The target is a helix-turn-helix transcriptional regulator from Lactobacillaceae.

Target sequence: MKRLRELRLENAETQLDLSVELDFDAQEISRYERGVVSPSLKRLIMIADYFDVSIDYLVGRSDER

Starting antibody Fv, each chain numbered sequentially (H: marks heavy-chain residues, L: light-chain residues, and target residues have no prefix): VH: EVQLVESGGGLVKPGGSLRLSCAASGYTSSAYGTHWVRQAPGKGLEWIGYINNKSGRKHYNEKFKTRFTISVDKAKNSAYLQMNSLRAEDTAVYYCTRTTPDSIPLLYWGQGTLVTVSS VL: DIQMTQSPSSLSASVGDRVTITCRASEDINEDIAWYQQKPGKVPKLLIYDADTLQTGVPSRFSGTGSGTDYTLTISSLQPEDVATYFCQQWISKQMTFGQGTKLEIK

Every structure and binding outcome here is a computed prediction, and nothing was measured.

The first trial makes H:His35→Arg, H:Asp102→Arg and L:Lys94→Arg. The histidine grazes Leu16, the aspartate forms salt bridges with Arg5 and Arg8, and the lysine pairs with Asp23. Does this variant at least match the starting design, our baseline?

Prediction: No, it falls far short, with no reliable pose. Placing arginine opposite Arg5 and Arg8 plausibly turns attraction into repulsion.

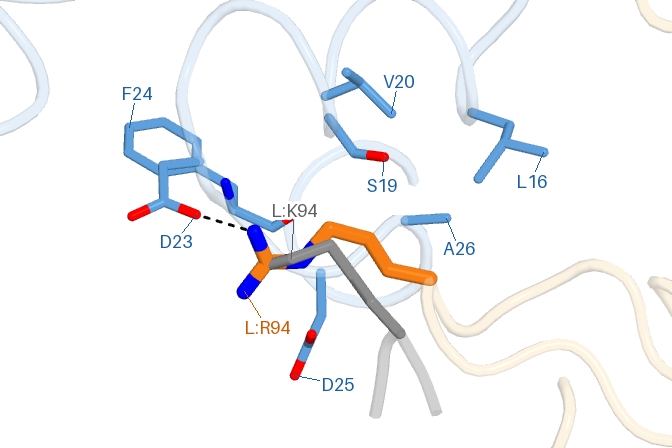
L:Lys94→Arg near Asp23 and Phe24, with the old side chain gray, the new one orange and target residues blue. These views use one predicted model apiece and draw its polar contacts as dashes; the text goes by what most predictions agree on, which may be fewer bonds.

Take H:Tyr50→Met, H:Arg57→Leu and L:Lys94→Val. The tyrosine rests on Leu16 and hydrogen-bonds to Asp17, the arginine lies against Glu21, and the lysine holds Asp23 and the Phe24 backbone. Is there any binding benefit?

Prediction: No benefit, no harm. Methionine keeps Leu16, leucine and valine reach Val20, and H:Asn52 gains hydrogen bonds to Glu13 and Glu21. These gains may offset the lost polar contacts.

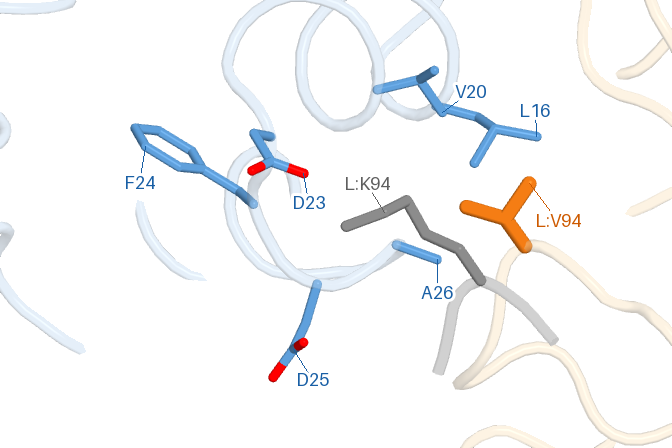
L:Lys94→Val near Val20 and Asp23.

Now come H:Tyr50→Ile, H:Asn52→Phe and H:Asp102→Thr. The first two positions contact Asp17, and the third pairs with Arg5 and Arg8. What is the binding outcome?

Prediction: A large reduction, without a dependable pose. Asp17 would face nonpolar groups and the arginines would lose their countercharge, both probably costly.

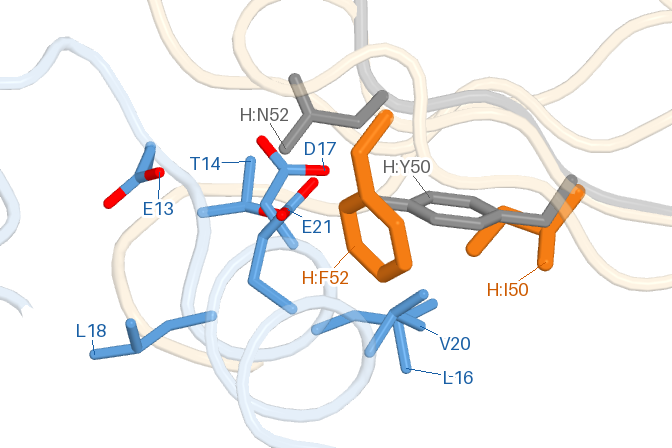
H:Asn52→Phe and H:Tyr50→Ile near Leu16 and Asp17, overlaid on the baseline pose.

Consider H:Asn52→Tyr, H:Ser55→Arg and H:Asp102→Gln. The asparagine sits against Asp17, the serine has no consistent partner, and the aspartate faces the arginines. Is this variant worth synthesizing for tighter binding?

Prediction: No, it probably binds much worse, and its placement is uncertain. Glutamine is polar but uncharged, so it cannot replace the salt bridges, and tyrosine may crowd Asp17.

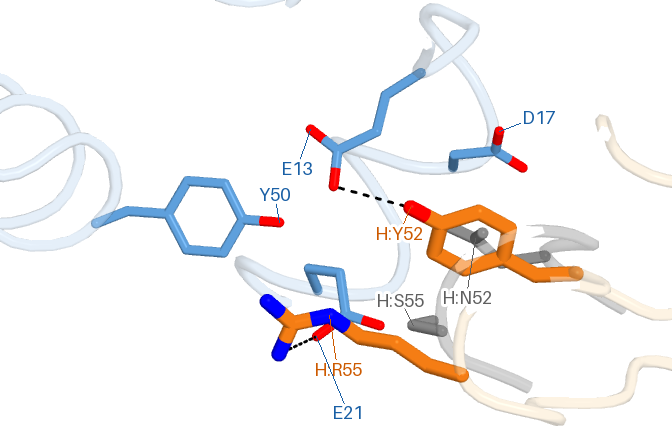
H:Asn52→Tyr and H:Ser55→Arg near Glu13, Asp17 and Glu21.

The next mutations are H:Tyr50→Arg, H:Lys54→Leu and H:Pro101→Leu. The tyrosine covers Leu16 and Asp17, and the lysine brushes Ala12. The proline lies on Leu9, its backbone bonded to Arg8 and Gln15. Do they hurt binding?

Prediction: Yes, badly, and no convincing pose emerges. A charge beside Leu16 may be unwelcome, and losing proline may loosen CDR-H3.

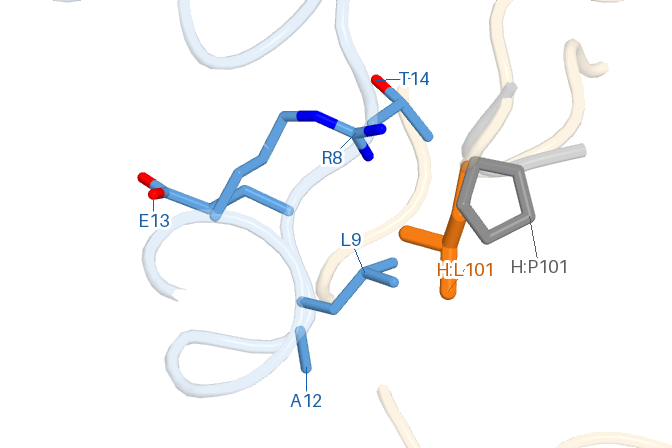
H:Pro101→Leu near Arg8 and Leu9.

Try H:Ser55→Arg, L:Trp91→Thr and L:Ile92→Tyr. The serine has no steady contact, the tryptophan leans on Gln27, and the isoleucine skims Asp25 and Ala26. Is this at least as good as the baseline?

Prediction: Yes, it surpasses it by far and becomes the baseline. H:Arg55 bonds to the Asn11 backbone and lies along Ala12 and Glu13. L:Thr91 hydrogen-bonds to Gln27, and L:Tyr92 to Asp25, while its backbone pairs with Ala26. H:Arg57 gains a salt bridge to Asp17, though L:Asn30 releases Arg31. Supplying polar partners to these exposed loops probably helps, but the credit cannot be divided.

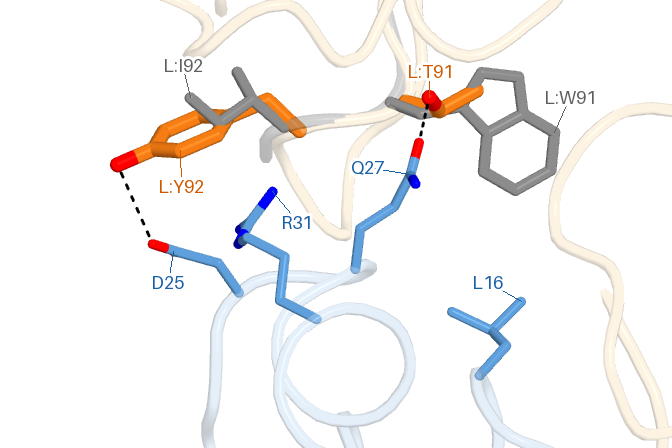
L:Ile92→Tyr and L:Trp91→Thr near Asp25 and Gln27.

On that baseline, make H:Gly33→Lys, H:Tyr50→Thr and H:Ile104→Val. The glycine grazes Thr14, the tyrosine bonds to Thr14 and covers Leu16 and Asp17, and the isoleucine touches Gln15, Leu16 and Gln27. Is anything gained?

Prediction: Nothing, it is a major liability, leaving no trustworthy pose. Shortening both side chains on Leu16 probably weakens packing, and lysine may not fit.

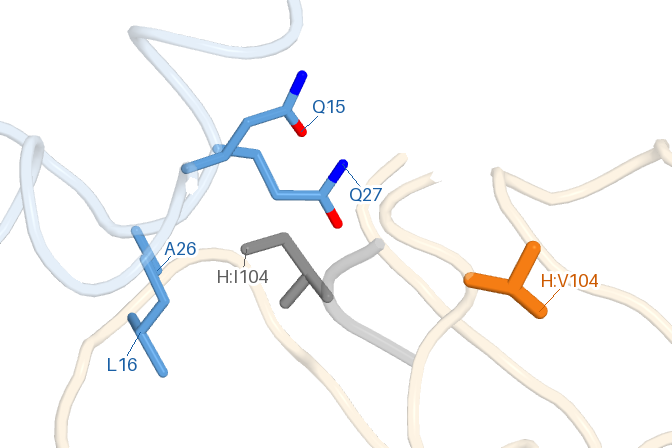
H:Ile104→Val near Gln15, Leu16 and Gln27, overlaid on the baseline pose.

Next are H:Gly33→Ala, H:Tyr50→Val and H:Asn52→Lys. The first two positions adjoin Thr14, and the asparagine now hydrogen-bonds to Asp17 and the Ala12 backbone. What happens to binding?

Prediction: A steep reduction, with the pose unresolved. Valine likely covers Leu16 poorly, and lysine, despite complementing Asp17 in charge, may be too long to reproduce asparagine's bonds.

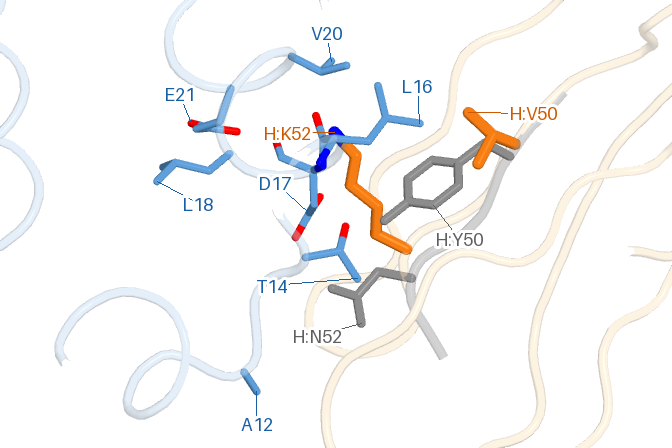
H:Asn52→Lys and H:Tyr50→Val near Ala12, Leu16 and Asp17, overlaid on the baseline pose.

Now take H:Gly33→Asn, H:Thr99→Asn and L:Lys94→Thr. The glycine just reaches Thr14, the threonine has no regular partner, and the lysine contacts Val20, Asp23, Phe24 and Ala26. Is this one worth making?

Prediction: Yes, it likely binds better, and it becomes the baseline. H:Asn33 takes over the Thr14 hydrogen bond from H:Tyr50, which now reaches Val20, and H:Asn99 brushes Leu16. L:Thr94 keeps Val20 and Ala26. Closer packing around Thr14 and Val20 may explain the gain, and the Asp23 salt bridge again looks dispensable.

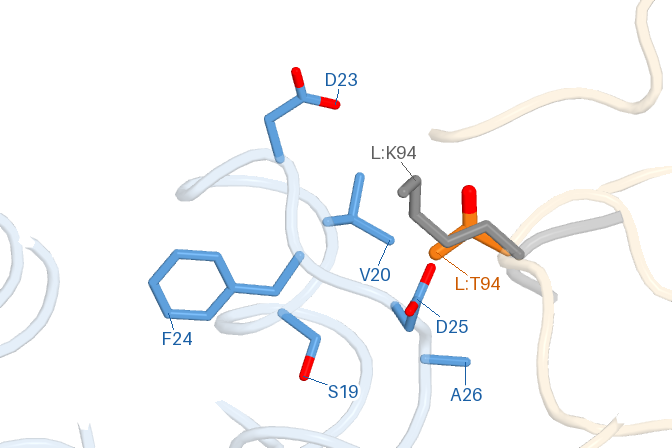
L:Lys94→Thr near Val20, Asp23 and Ala26.

Consider H:Asn33→Asp, H:Arg55→Thr and H:Arg57→Ser. The asparagine bonds to Thr14, H:Arg55 spans Asn11 to Glu13, and H:Arg57 forms salt bridges with Glu13 and Glu21. Does binding suffer?

Prediction: No, it is essentially unchanged, and the baseline stays. Aspartate keeps Thr14 but sits near the like-charged Asp17, threonine retains only Ala12, and serine scarcely reaches Glu21. H:Tyr50 gains a bond to Asp17, yet the contacts do not really explain why so much loss is tolerated.

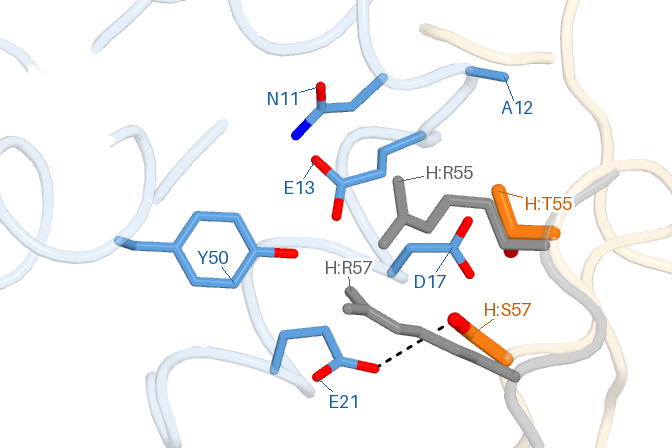
H:Arg55→Thr and H:Arg57→Ser near Ala12, Glu13 and Glu21.

This trial makes H:Tyr50→Gln, H:Pro101→Lys and L:Thr91→His. The tyrosine covers Leu16, Asp17 and Val20, the proline's backbone holds Arg8 and Gln15, and the threonine bonds to Gln27. Does the variant clear the baseline's bar?

Prediction: No, it falls well short. Histidine engages Gln27 closely, but glutamine keeps only Leu16, and lysine loses the backbone bonds. Its positive charge is probably ill-suited to the neighborhood of Arg5 and Arg8.

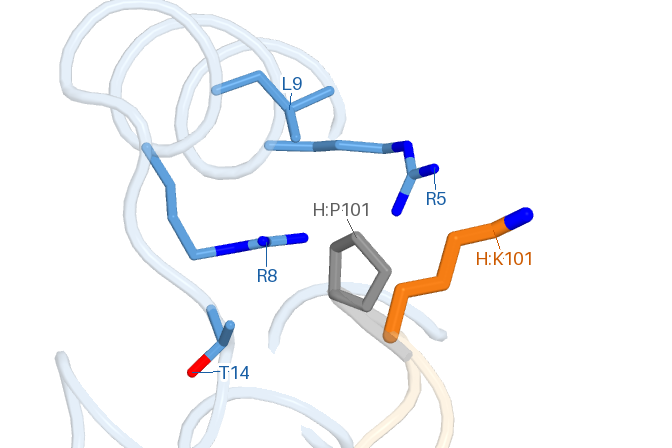
H:Pro101→Lys near Arg5 and Arg8.

Try H:Asn33→His, H:Asn52→Tyr and L:Met96→Ala. The asparagines bond to Thr14, Ala12 and Asp17 between them, and the methionine rests on Leu16. Does binding benefit?

Prediction: No, it suffers heavily, and no reliable pose is found. The rings may crowd the polar site, while alanine would leave a gap beside Leu16.

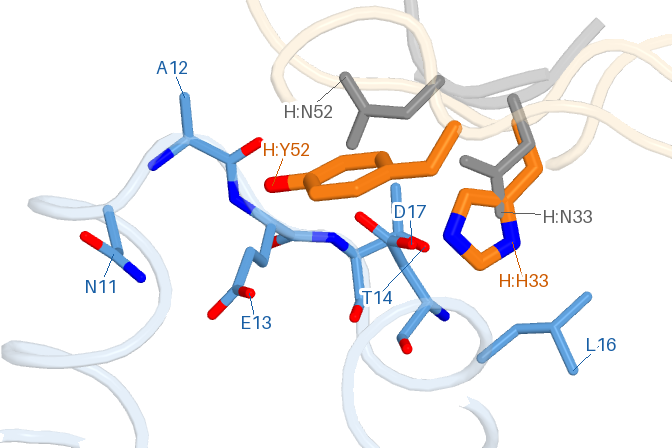
H:Asn52→Tyr and H:Asn33→His near Thr14 and Asp17, overlaid on the baseline pose.

Next come H:His59→Arg, H:Asp102→Leu and L:Asp50→Phe. The histidine lies on Val20, H:Asp102 pairs with Arg5 and Arg8, and L:Asp50 bonds to Gln27. How does binding change?

Prediction: It drops sharply. Phenylalanine settles against Gln27 and Arg34, but the new arginine hardly reaches Val20, and leucine only grazes Arg5 and Arg8. Nonpolar contact seems a poor exchange for those salt bridges.

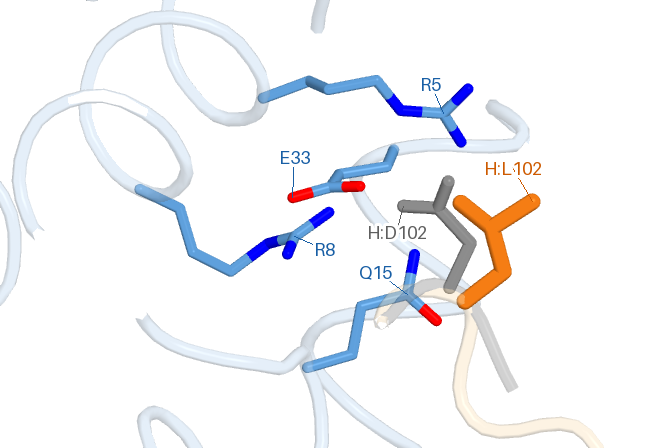
H:Asp102→Leu near Arg5, Arg8 and Glu33.

Take H:Ala31→Glu, L:Asp32→Leu and L:Ser93→His. The alanine touches Ala12, the aspartate lies against Gln27 and pairs with Arg31, and the serine skims Ala26. Would this be worth synthesizing?

Prediction: No, it probably binds far worse, with no dependable placement. Leaving Arg31 without its countercharge is one plausible cause, and crowding by the larger residues is another.

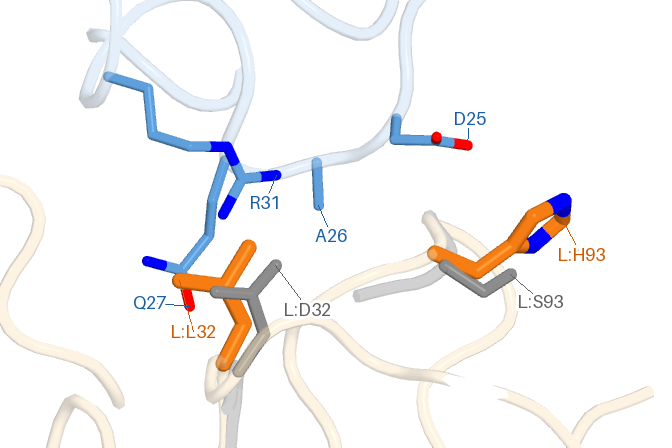
L:Asp32→Leu and L:Ser93→His near Ala26, Gln27 and Arg31, overlaid on the baseline pose.

Now make H:Asn33→His, H:Arg55→Asn and H:Asp102→Gln. These positions engage Thr14, the stretch from Asn11 to Glu13, and the Arg5 and Arg8 pair, respectively. Do the mutations hurt?

Prediction: Yes, severely. Histidine bonds to Thr14 and Asp17, and asparagine to the Asn11 and Ala12 backbones, but glutamine merely brushes Gln15. Some packing on Ala12, Asp17 and Val20 also disappears. The lost salt bridges are the leading suspect.

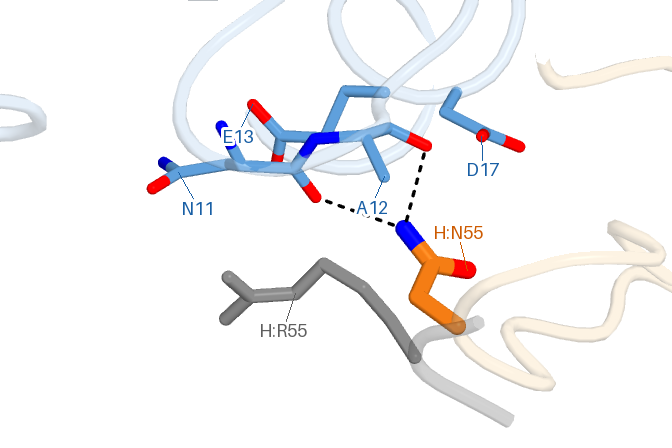
H:Arg55→Asn near Asn11, Ala12 and Glu13.

Consider H:Tyr50→Trp, H:Arg55→His and H:Ser103→Thr. The tyrosine spans Leu16, Asp17 and Val20, the arginine bonds to Asn11, and the serine grazes Gln15. Is the variant at least the baseline's equal?

Prediction: Yes, it matches it, though the baseline stays. Tryptophan covers Leu16 and Val20 and bonds to Asp17, apparently doing tyrosine's job. H:Asn33 also gains a bond to Asp17. Histidine and threonine make only glancing contacts, again suggesting that H:Arg55 is replaceable.

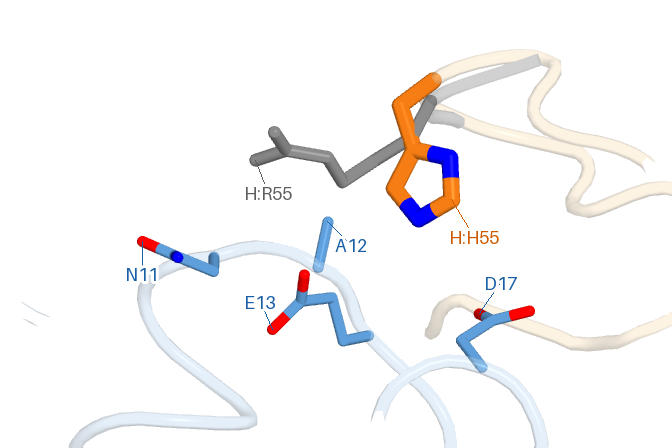
H:Arg55→His near Asn11, Ala12 and Glu13.

Try H:Arg55→Gly, H:Asp102→Leu and L:Asp32→Leu. The arginine holds Asn11, H:Asp102 pairs with Arg5 and Arg8, and L:Asp32 with Arg31. Is there any benefit?

Prediction: None, it is a serious liability. The antibody moves to another surface, with H:Gly55 at Asp52, H:Leu102 on the target's Asp49 and Tyr50, and L:Leu32 on Lys42. The aspartates probably help fix the original orientation.

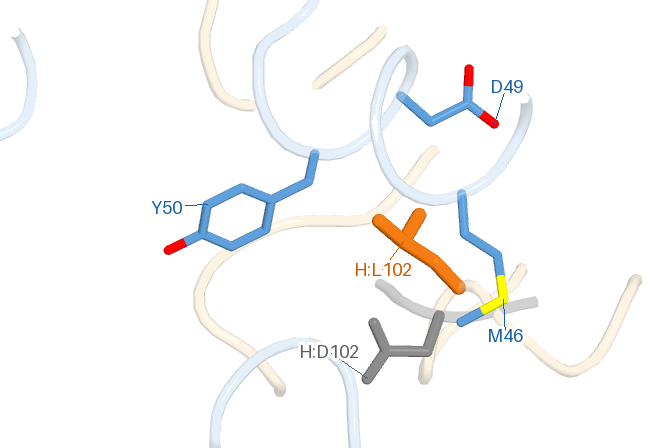
H:Asp102→Leu near the target's Met46, Asp49 and Tyr50, with the baseline overlaid on the new pose.

Take H:Ala31→Gln, H:Tyr50→Val and H:Pro101→Leu. The alanine touches Ala12, the tyrosine covers Leu16, Asp17 and Val20, and the proline's backbone bonds to Arg8 and Gln15. What is the outcome for binding?

Prediction: A large reduction. Glutamine finds no steady partner, and valine hardly reaches Leu16. Leucine keeps the Arg8 bond and touches Leu9 but loses Gln15. Thinner packing and an altered loop probably both contribute.

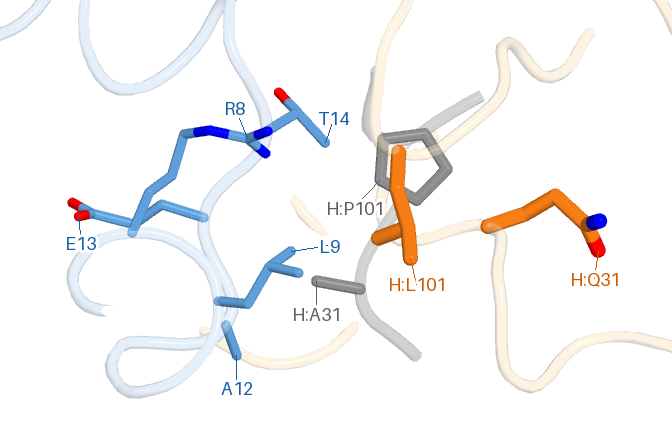
H:Pro101→Leu and H:Ala31→Gln near Arg8, Leu9 and Ala12.

The best design comes from the ninth trial and is predicted to bind far better than the start, with a confidently modelled interface. It carries H:Gly33→Asn, H:Ser55→Arg, H:Thr99→Asn, L:Trp91→Thr, L:Ile92→Tyr and L:Lys94→Thr.

Final sequence: VH: EVQLVESGGGLVKPGGSLRLSCAASGYTSSAYNTHWVRQAPGKGLEWIGYINNKRGRKHYNEKFKTRFTISVDKAKNSAYLQMNSLRAEDTAVYYCTRNTPDSIPLLYWGQGTLVTVSS VL: DIQMTQSPSSLSASVGDRVTITCRASEDINEDIAWYQQKPGKVPKLLIYDADTLQTGVPSRFSGTGSGTDYTLTISSLQPEDVATYFCQQTYSTQMTFGQGTKLEIK

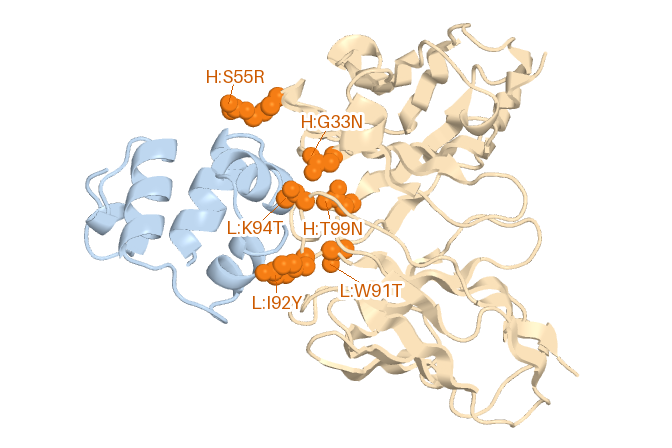
The final complex, with the target pale blue, the binder pale orange and the mutated side chains as orange spheres.

So what does this target want? Since mutations always come in groups, each preference is an inference. The predictions favor aspartate at H:102, facing Arg5 and Arg8 despite the nearby Glu33, and at L:32, facing Arg31. They favor proline at H:101, whose backbone meets Arg8 and Gln15. Over Leu16 and Val20 they favor a large, mostly nonpolar residue at H:50 (tyrosine, with tryptophan or methionine tolerated), supported by H:Ile104 and L:Met96.

Compact hydrogen-bonding side chains suit H:33 at Thr14, H:52 at Ala12 and Asp17, and L:91 at Gln27, while tyrosine at L:92 suits Asp25. H:55, H:57 and L:94 accept more variety. The predictions argue against removing either anchoring aspartate, bringing positive charge toward Arg5 and Arg8, replacing H:Pro101, enlarging H:Asn52, or putting a short β-branched residue at H:50.